A nanobody against a strand and helix of an Actinomycetes protein

A bulky tryptophan on a helix is the most distinctive residue of this site, which also takes in a neighbouring beta strand. The target is an unannotated protein from an Actinomycetes bacterium, possibly just one domain of it, and the binder is a 118-residue nanobody. All structures and effects on binding are computed, and none has been tested by experiment.

Target sequence: MDDSLVARVDLKADRKTRTLIVRSAHWEEQRPTDGVERLTAVVRDAAHWRGLENIVVEDWGDASRDLRRALG

Starting nanobody: QVQLQESGGGLVQAGGSLRLSCAASGYIFSINYMGWYRQAPGKEREFVAAIVNGVILLYADSVKGRFTISRDNAKNTVYLQMNSLKPEDTAVYYCAARLRGRPNEYYWGQGTQVTVSS

Predicted structure:
Amino acid sequence: MDDSLVARVDLKADRKTRTLIVRSAHWEEQRPTDGVERLTAVVRDAAHWRGLENIVVEDWGDASRDLRRALG
Amino acid sequence: QVQLQESGGGLVQAGGSLRLSCAASGYIFSINYMGWYRQAPGKEREFVAAIVNGVILLYADSVKGRFTISRDNAKNTVYLQMNSLKPEDTAVYYCAARLRGRPNEYYWGQGTQVTVSS
């Protein structure tokens, strides 16, 4: 049991477009108030670590809209 | 320095399950990323799943819904529960960790072989 979890994200890399695709993003229970900021930082770091220049967020999951808006 | 010890690999038939474990020891206070990568023969090592800051779970799309990553904070151990295994999941699975403040430096375990037969 991971009762301190904030979010779950499913990722796909598209090498042809050098894009990290967030296929889905879901909030967990017991989310902190800065959850969107923390999730956005993690997704940006994941793209950076994999050498991917772009991030696209698809419409699946209850955190996807907030994440897309925060990424700009 | 951080040491990572993997266990739990093996041979399993398609549709089966395995649970991998990775225990971290050494200077573990700064670990803010633990996760799993895998490498099949002739292919590049690819991301599978990770826990970031202990609270954010990341999954590769190819394992979504079949694999679950979890952590035992008291033991500094990360688990990968692998269900509905497919032959294409066959690979050496590596535990990886990163330290806060060293964002470009991964620590790796020795790897554990997972073989899924049809």

Residues are numbered sequentially along each chain, not by an antibody scheme. At the start, the binder's CDR2 pairs with the target's strand through backbone hydrogen bonds, while Arg98 in its CDR3 rests on the tryptophan, Trp49. Each trial is made from the running best and compared with it.

The first trial combines I56W in CDR2 with P103L in CDR3, and predicted binding is far weaker. Ile56 lies against the target's Arg38, Leu39 and Val42, whereas Pro103 only grazes Trp49. The variant cannot be placed reliably. A tryptophan may be too large for the space beside the helix, but losing the proline could also matter.

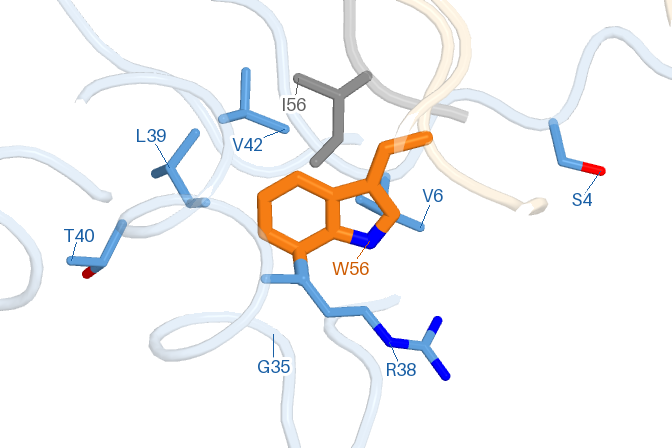
I56W near the target's Arg38, Leu39 and Val42, with the old side chain gray, the new one orange and target residues blue. Throughout, dashed lines are the polar contacts of just the one model drawn; the description keeps to bonds found in a majority of the models.

With L57Q in CDR2, predicted affinity falls sharply. Leu57 hydrogen-bonds through its backbone to the target's Ala7 and Val9 and leans on Leu5 and Arg8. Glutamine yields no dependable model of the complex, perhaps because a long polar side chain suits this partly greasy spot poorly.

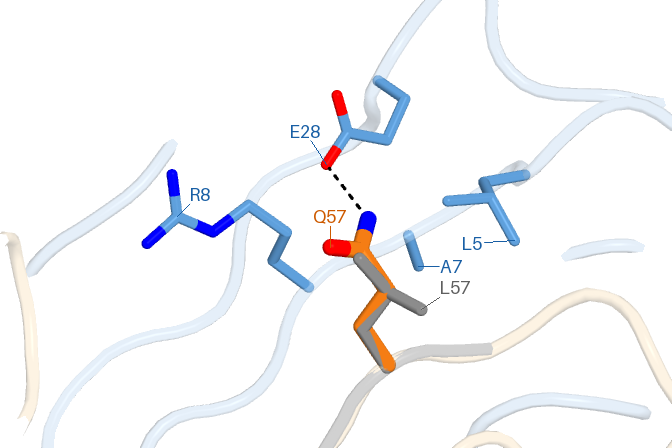
L57Q with the target's Leu5, Ala7 and Arg8.

R98K and N104Y, both in CDR3, leave predicted binding about the same. Lysine touches the target's Trp49 as arginine does, and tyrosine settles against the target's His48, which asparagine hardly reaches. The added contact brings no net gain, and neither swap is kept.

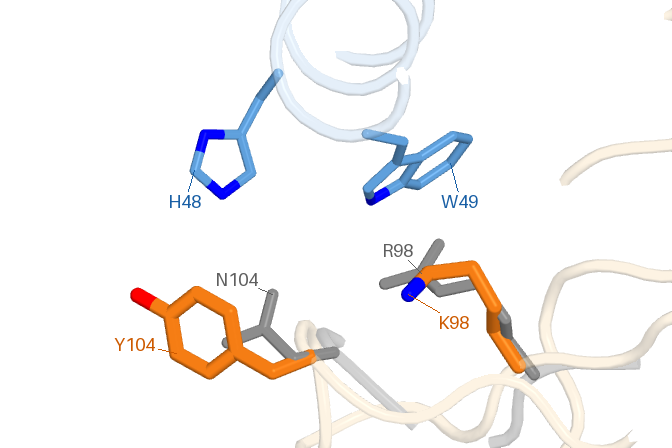
R98K and N104Y with the target's His48 and Trp49.

The next trial is L57A, and its predicted effect is positive. Alanine keeps the backbone bonds to the target's Ala7 and Val9 and the contact with Arg8, but gives up Leu5. The binder's Ile51 now meets Leu5 instead, and its Val52 reaches Trp49. The smaller side chain seems to let CDR2 seat better, and Ala57 joins the running best.

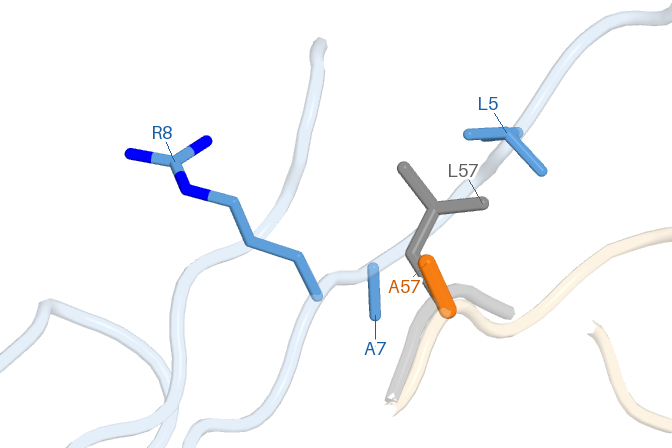
L57A with the target's Leu5, Ala7 and Arg8.

Pairing V55I in CDR2 with R98E in CDR3 makes predicted binding much weaker. Val55 touches the target's Val6 and shares a backbone hydrogen bond with it, while Arg98 lies on Trp49. No trustworthy arrangement emerges for the variant. Extra bulk at the strand or the reversed charge could be responsible, and the trial cannot separate them.

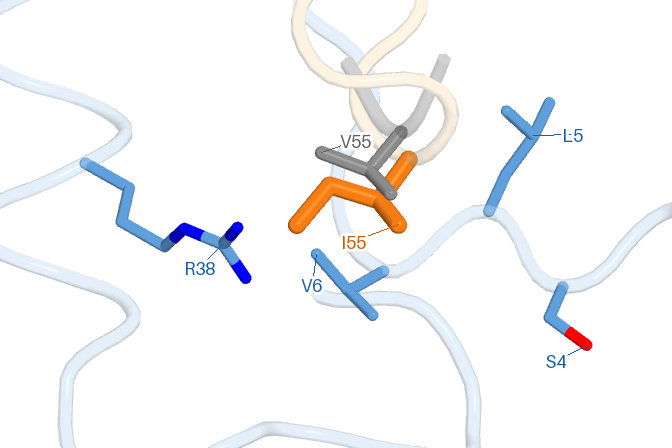
V55I with the target's Ser4, Leu5, Val6 and Arg38.

Predicted affinity falls with Y106F in CDR3. Tyr106 just brushes the target's Trp49. Phenylalanine, lacking the hydroxyl, makes fuller contact, but the binder's Val52 loses its own hold on that tryptophan. One contact appears to come at the cost of another, and tyrosine stays.

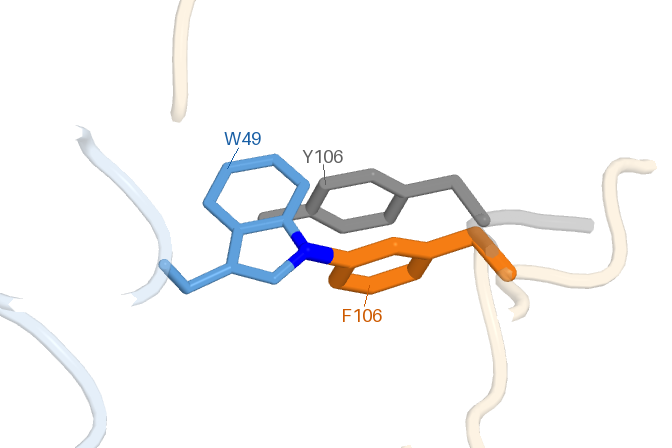
Y106F with the target's Trp49.

For L58V in CDR2, the predicted effect is strongly negative. Leu58 bridges the target's strand and helix, touching Val9, Leu11 and Val42. With valine, the binder's position becomes uncertain. The shorter side chain, branched close to the backbone, probably cannot fill this hydrophobic space.

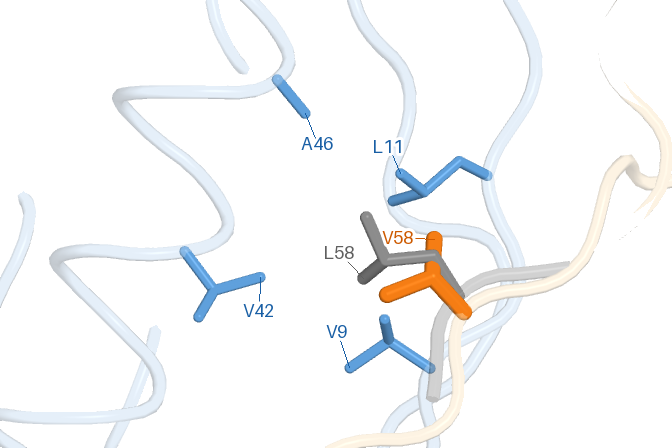
L58V with the target's Val9, Leu11, Val42 and Ala46.

Y59S in CDR2 gives stronger predicted binding. The tyrosine lies against the target's Arg8. Serine gives that up, keeps the backbone bonds to Val9 and Leu11, and adds a hydrogen bond to the target's Asp10. The backbone of the binder's Gly54 also gains a bond to the target's Ser4. A short hydroxyl side chain plausibly suits the nearby carboxylate, and Ser59 is carried forward.

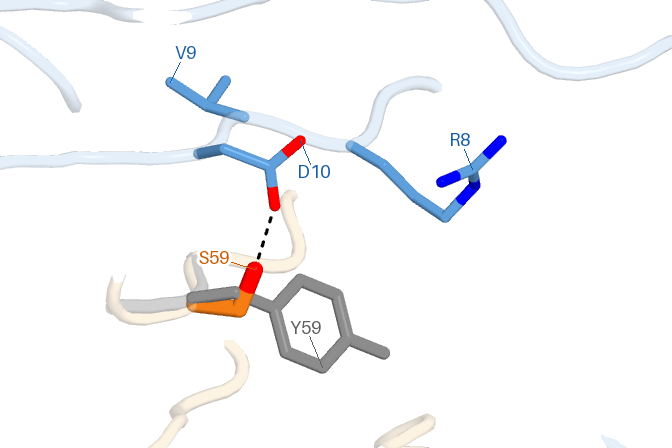
Y59S with the target's Arg8, Val9 and Asp10.

The swap A57E brings a large fall in predicted affinity. Glutamate keeps the backbone pairing and touches the target's Leu5 and Arg8, yet forms no salt bridge with the arginine. The binder's Ile51 loses Leu5, and a closer contact between its Tyr106 and Trp49 does not compensate. As with glutamine, a long polar group beside Leu5 is the likely problem.

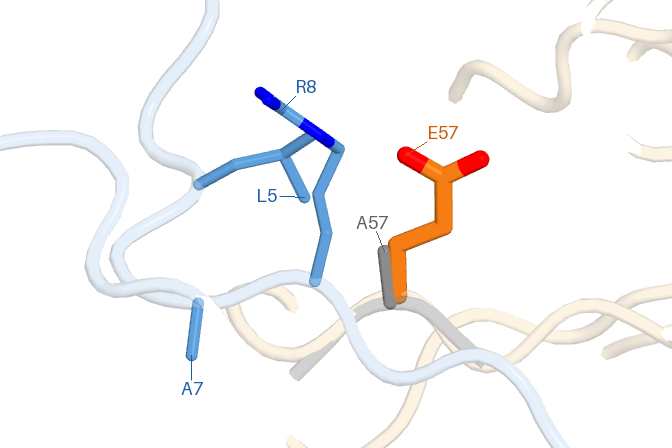
A57E with the target's Leu5, Ala7 and Arg8.

I28T in CDR1 leaves predicted affinity essentially unchanged. Neither isoleucine nor threonine makes lasting contact with the target, so a more polar side chain here has little to act on. The swap is not kept.

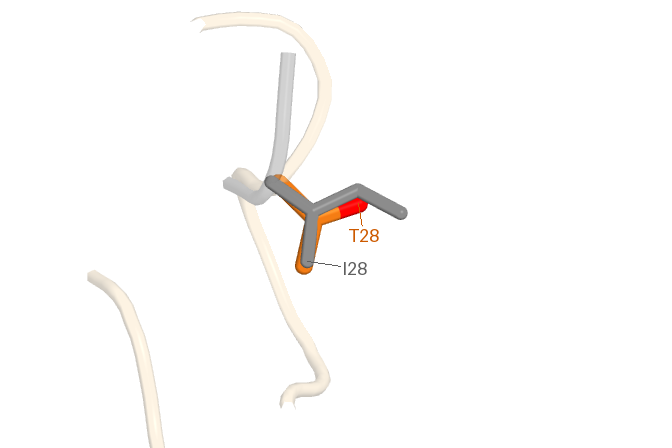
I28T, with no target residue close enough to draw.

When I56L and S59L are made together in CDR2, predicted binding is far weaker. Ile56 sits against the target's Leu39 and Val42, and Ser59 bonds to Asp10. The variant has no reliable placement. Leucine at 59 cannot make that side-chain bond, and leucine at 56 changes the shape facing the helix, so either could be at fault.

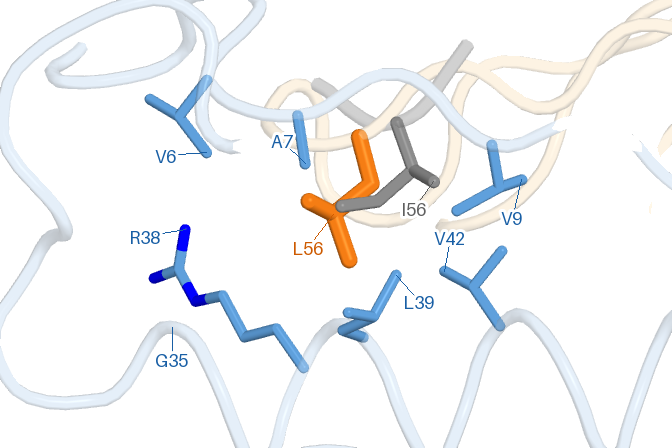
I56L with the target's Val9, Arg38, Leu39 and Val42.

The predicted effect of F29S in CDR1 is negative. Neither residue touches the target consistently, so the contacts do not explain this. The phenylalanine may support the fold of the binder's own loop.

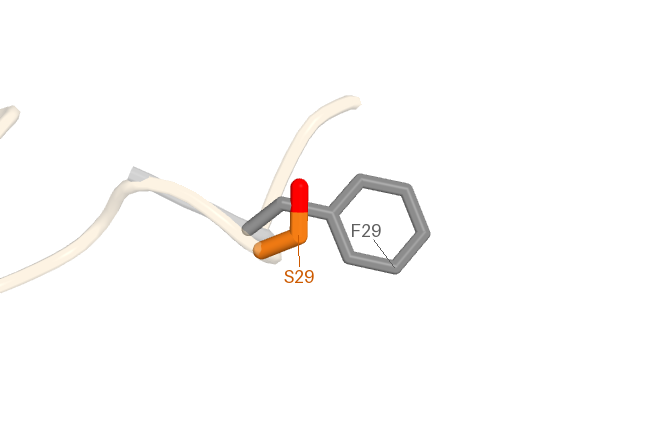
F29S, with no target residue near enough to show.

With N53F in CDR2, predicted affinity drops steeply. Asn53 barely reaches the target's Val42, and phenylalanine presses against it. The binder's Ile56 gains contact with Arg38 and its Tyr106 with Trp49, but its Val52 leaves Trp49. Despite the new contacts, the large ring may disturb how the loop sits.

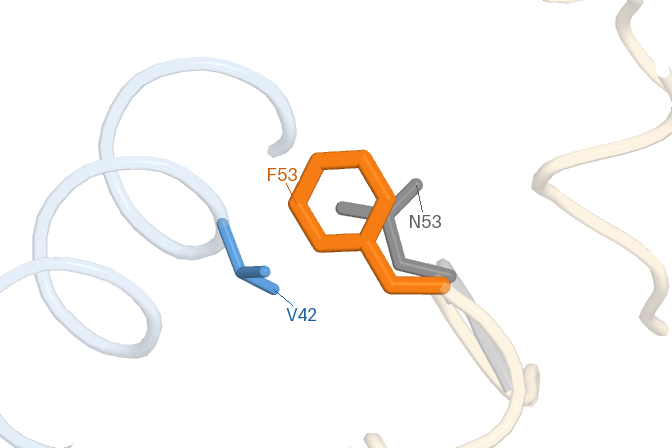
N53F with the target's Val42.

The next trial joins Y33L in CDR1 with Y106F in CDR3, and predicted affinity rises. Leu33 keeps the contact that Tyr33 makes with the target's Trp49, and Phe106 closes in on the same ring. The binder's Tyr37 now hydrogen-bonds to Trp49 and its Leu58 touches it, while its Arg98 leaves the ring for a salt bridge with the target's Asp45. Since Y106F alone was unfavorable, the smaller residue at 33 may make room for this arrangement. Both swaps enter the running best.

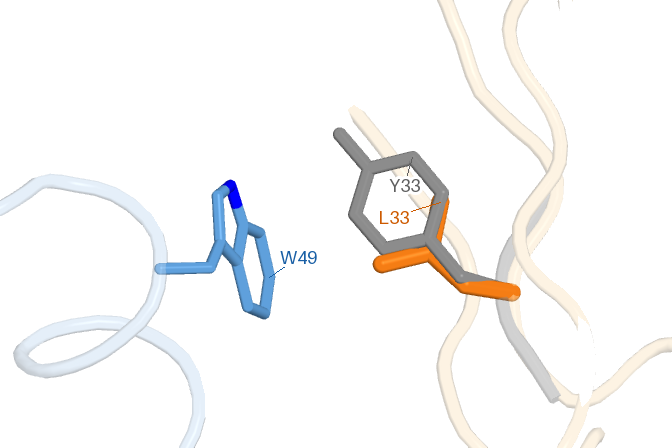
Y33L with the target's Trp49.

S59G weakens predicted binding. Glycine loses the hydrogen bond to the target's Asp10 and the backbone bonds to Val9 and Leu11, keeping only a faint touch on Leu11. The binder shifts, so that its Gly54 replaces Val55 as the partner of the target's Val6 and its Ile56 leaves Leu39. Serine's advantage therefore seems to involve more than small size: its hydroxyl and less flexible backbone may keep the strands aligned.

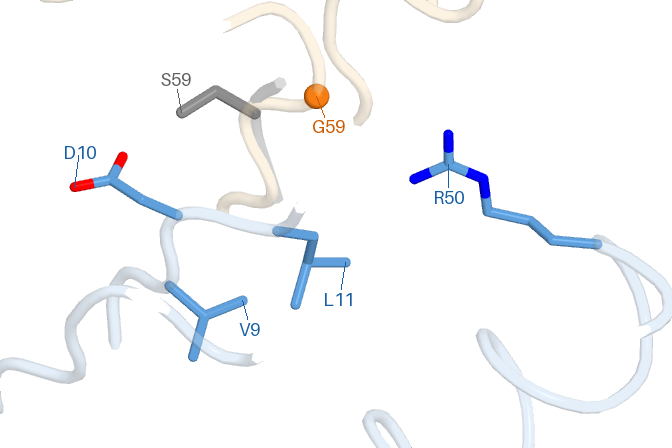
S59G with the target's Val9, Asp10 and Leu11.

Reversing an earlier swap with F106Y lowers predicted affinity. The restored tyrosine only skims the target's Trp49, where phenylalanine makes firm contact. This isolates a benefit from Phe106 when Leu33 is present, the opposite of its effect with Tyr33.

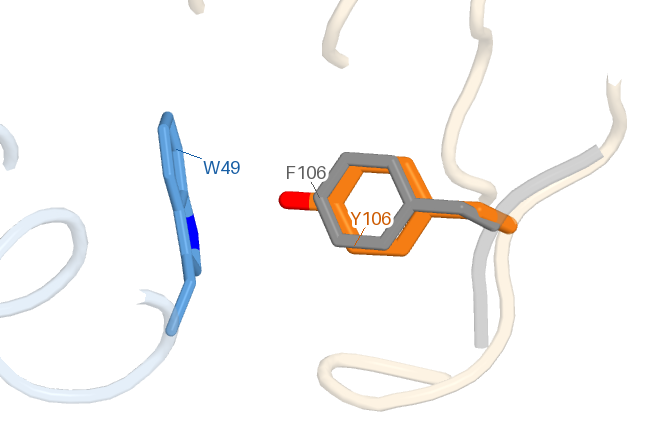
F106Y with the target's Trp49.

With L58I, predicted binding is weaker. Isoleucine keeps the target's Leu11 and Trp49 but loses Val9 and Val42, and the binder's Val52 also slips off Trp49. The two side chains are the same size, so shape is the likely cause: isoleucine, like valine, branches right beside the backbone.

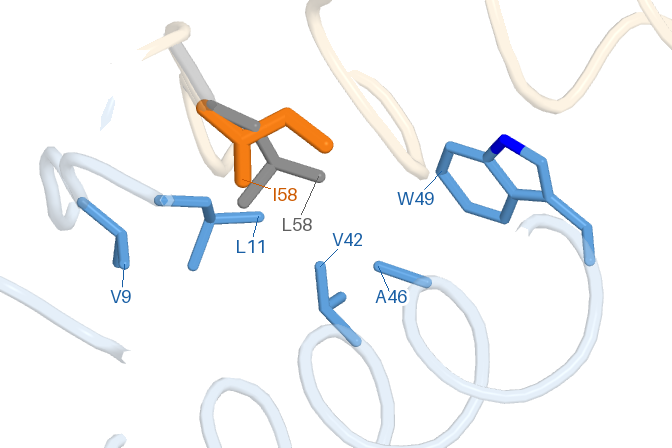
L58I with the target's Val9, Leu11, Val42 and Trp49.

The overall best design carries Y33L, L57A, Y59S and Y106F. Its predicted binding is far stronger than that of the starting nanobody, and its interface is modeled with confidence.

Final nanobody: QVQLQESGGGLVQAGGSLRLSCAASGYIFSINLMGWYRQAPGKEREFVAAIVNGVIALSADSVKGRFTISRDNAKNTVYLQMNSLKPEDTAVYYCAARLRGRPNEFYWGQGTQVTVSS

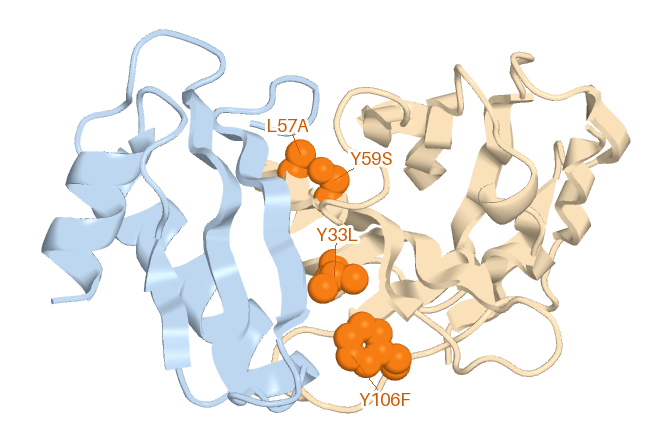
The whole final complex, with the target pale blue, the binder pale orange and the side chains that differ from the start as orange spheres.

The predictions favor a binder whose CDR2 pairs with the target's backbone from Val6 to Leu11, using binder positions 55, 57 and 59 and framework Asp61, which also forms a salt bridge with the target's Arg23. Position 57 does best with a small alanine, and 59 with a serine that can bond to the target's Asp10. Position 58 prefers leucine, spanning the target's Val9, Leu11, Val42 and Trp49. Binder Val55 and Ile56 are sensible hydrophobic residues to retain, though each was changed only alongside another swap.

Around the target's Trp49, the predictions favor binder Leu33 and Phe106 together, with Val52 against the ring, Tyr37 hydrogen-bonded to it and Arg98 paired with the target's Asp45. In the binder, they argue against long polar side chains at 57, beta-branched ones at 58, glycine at 59, phenylalanine at 53 and serine at 29, even where a swap adds a contact.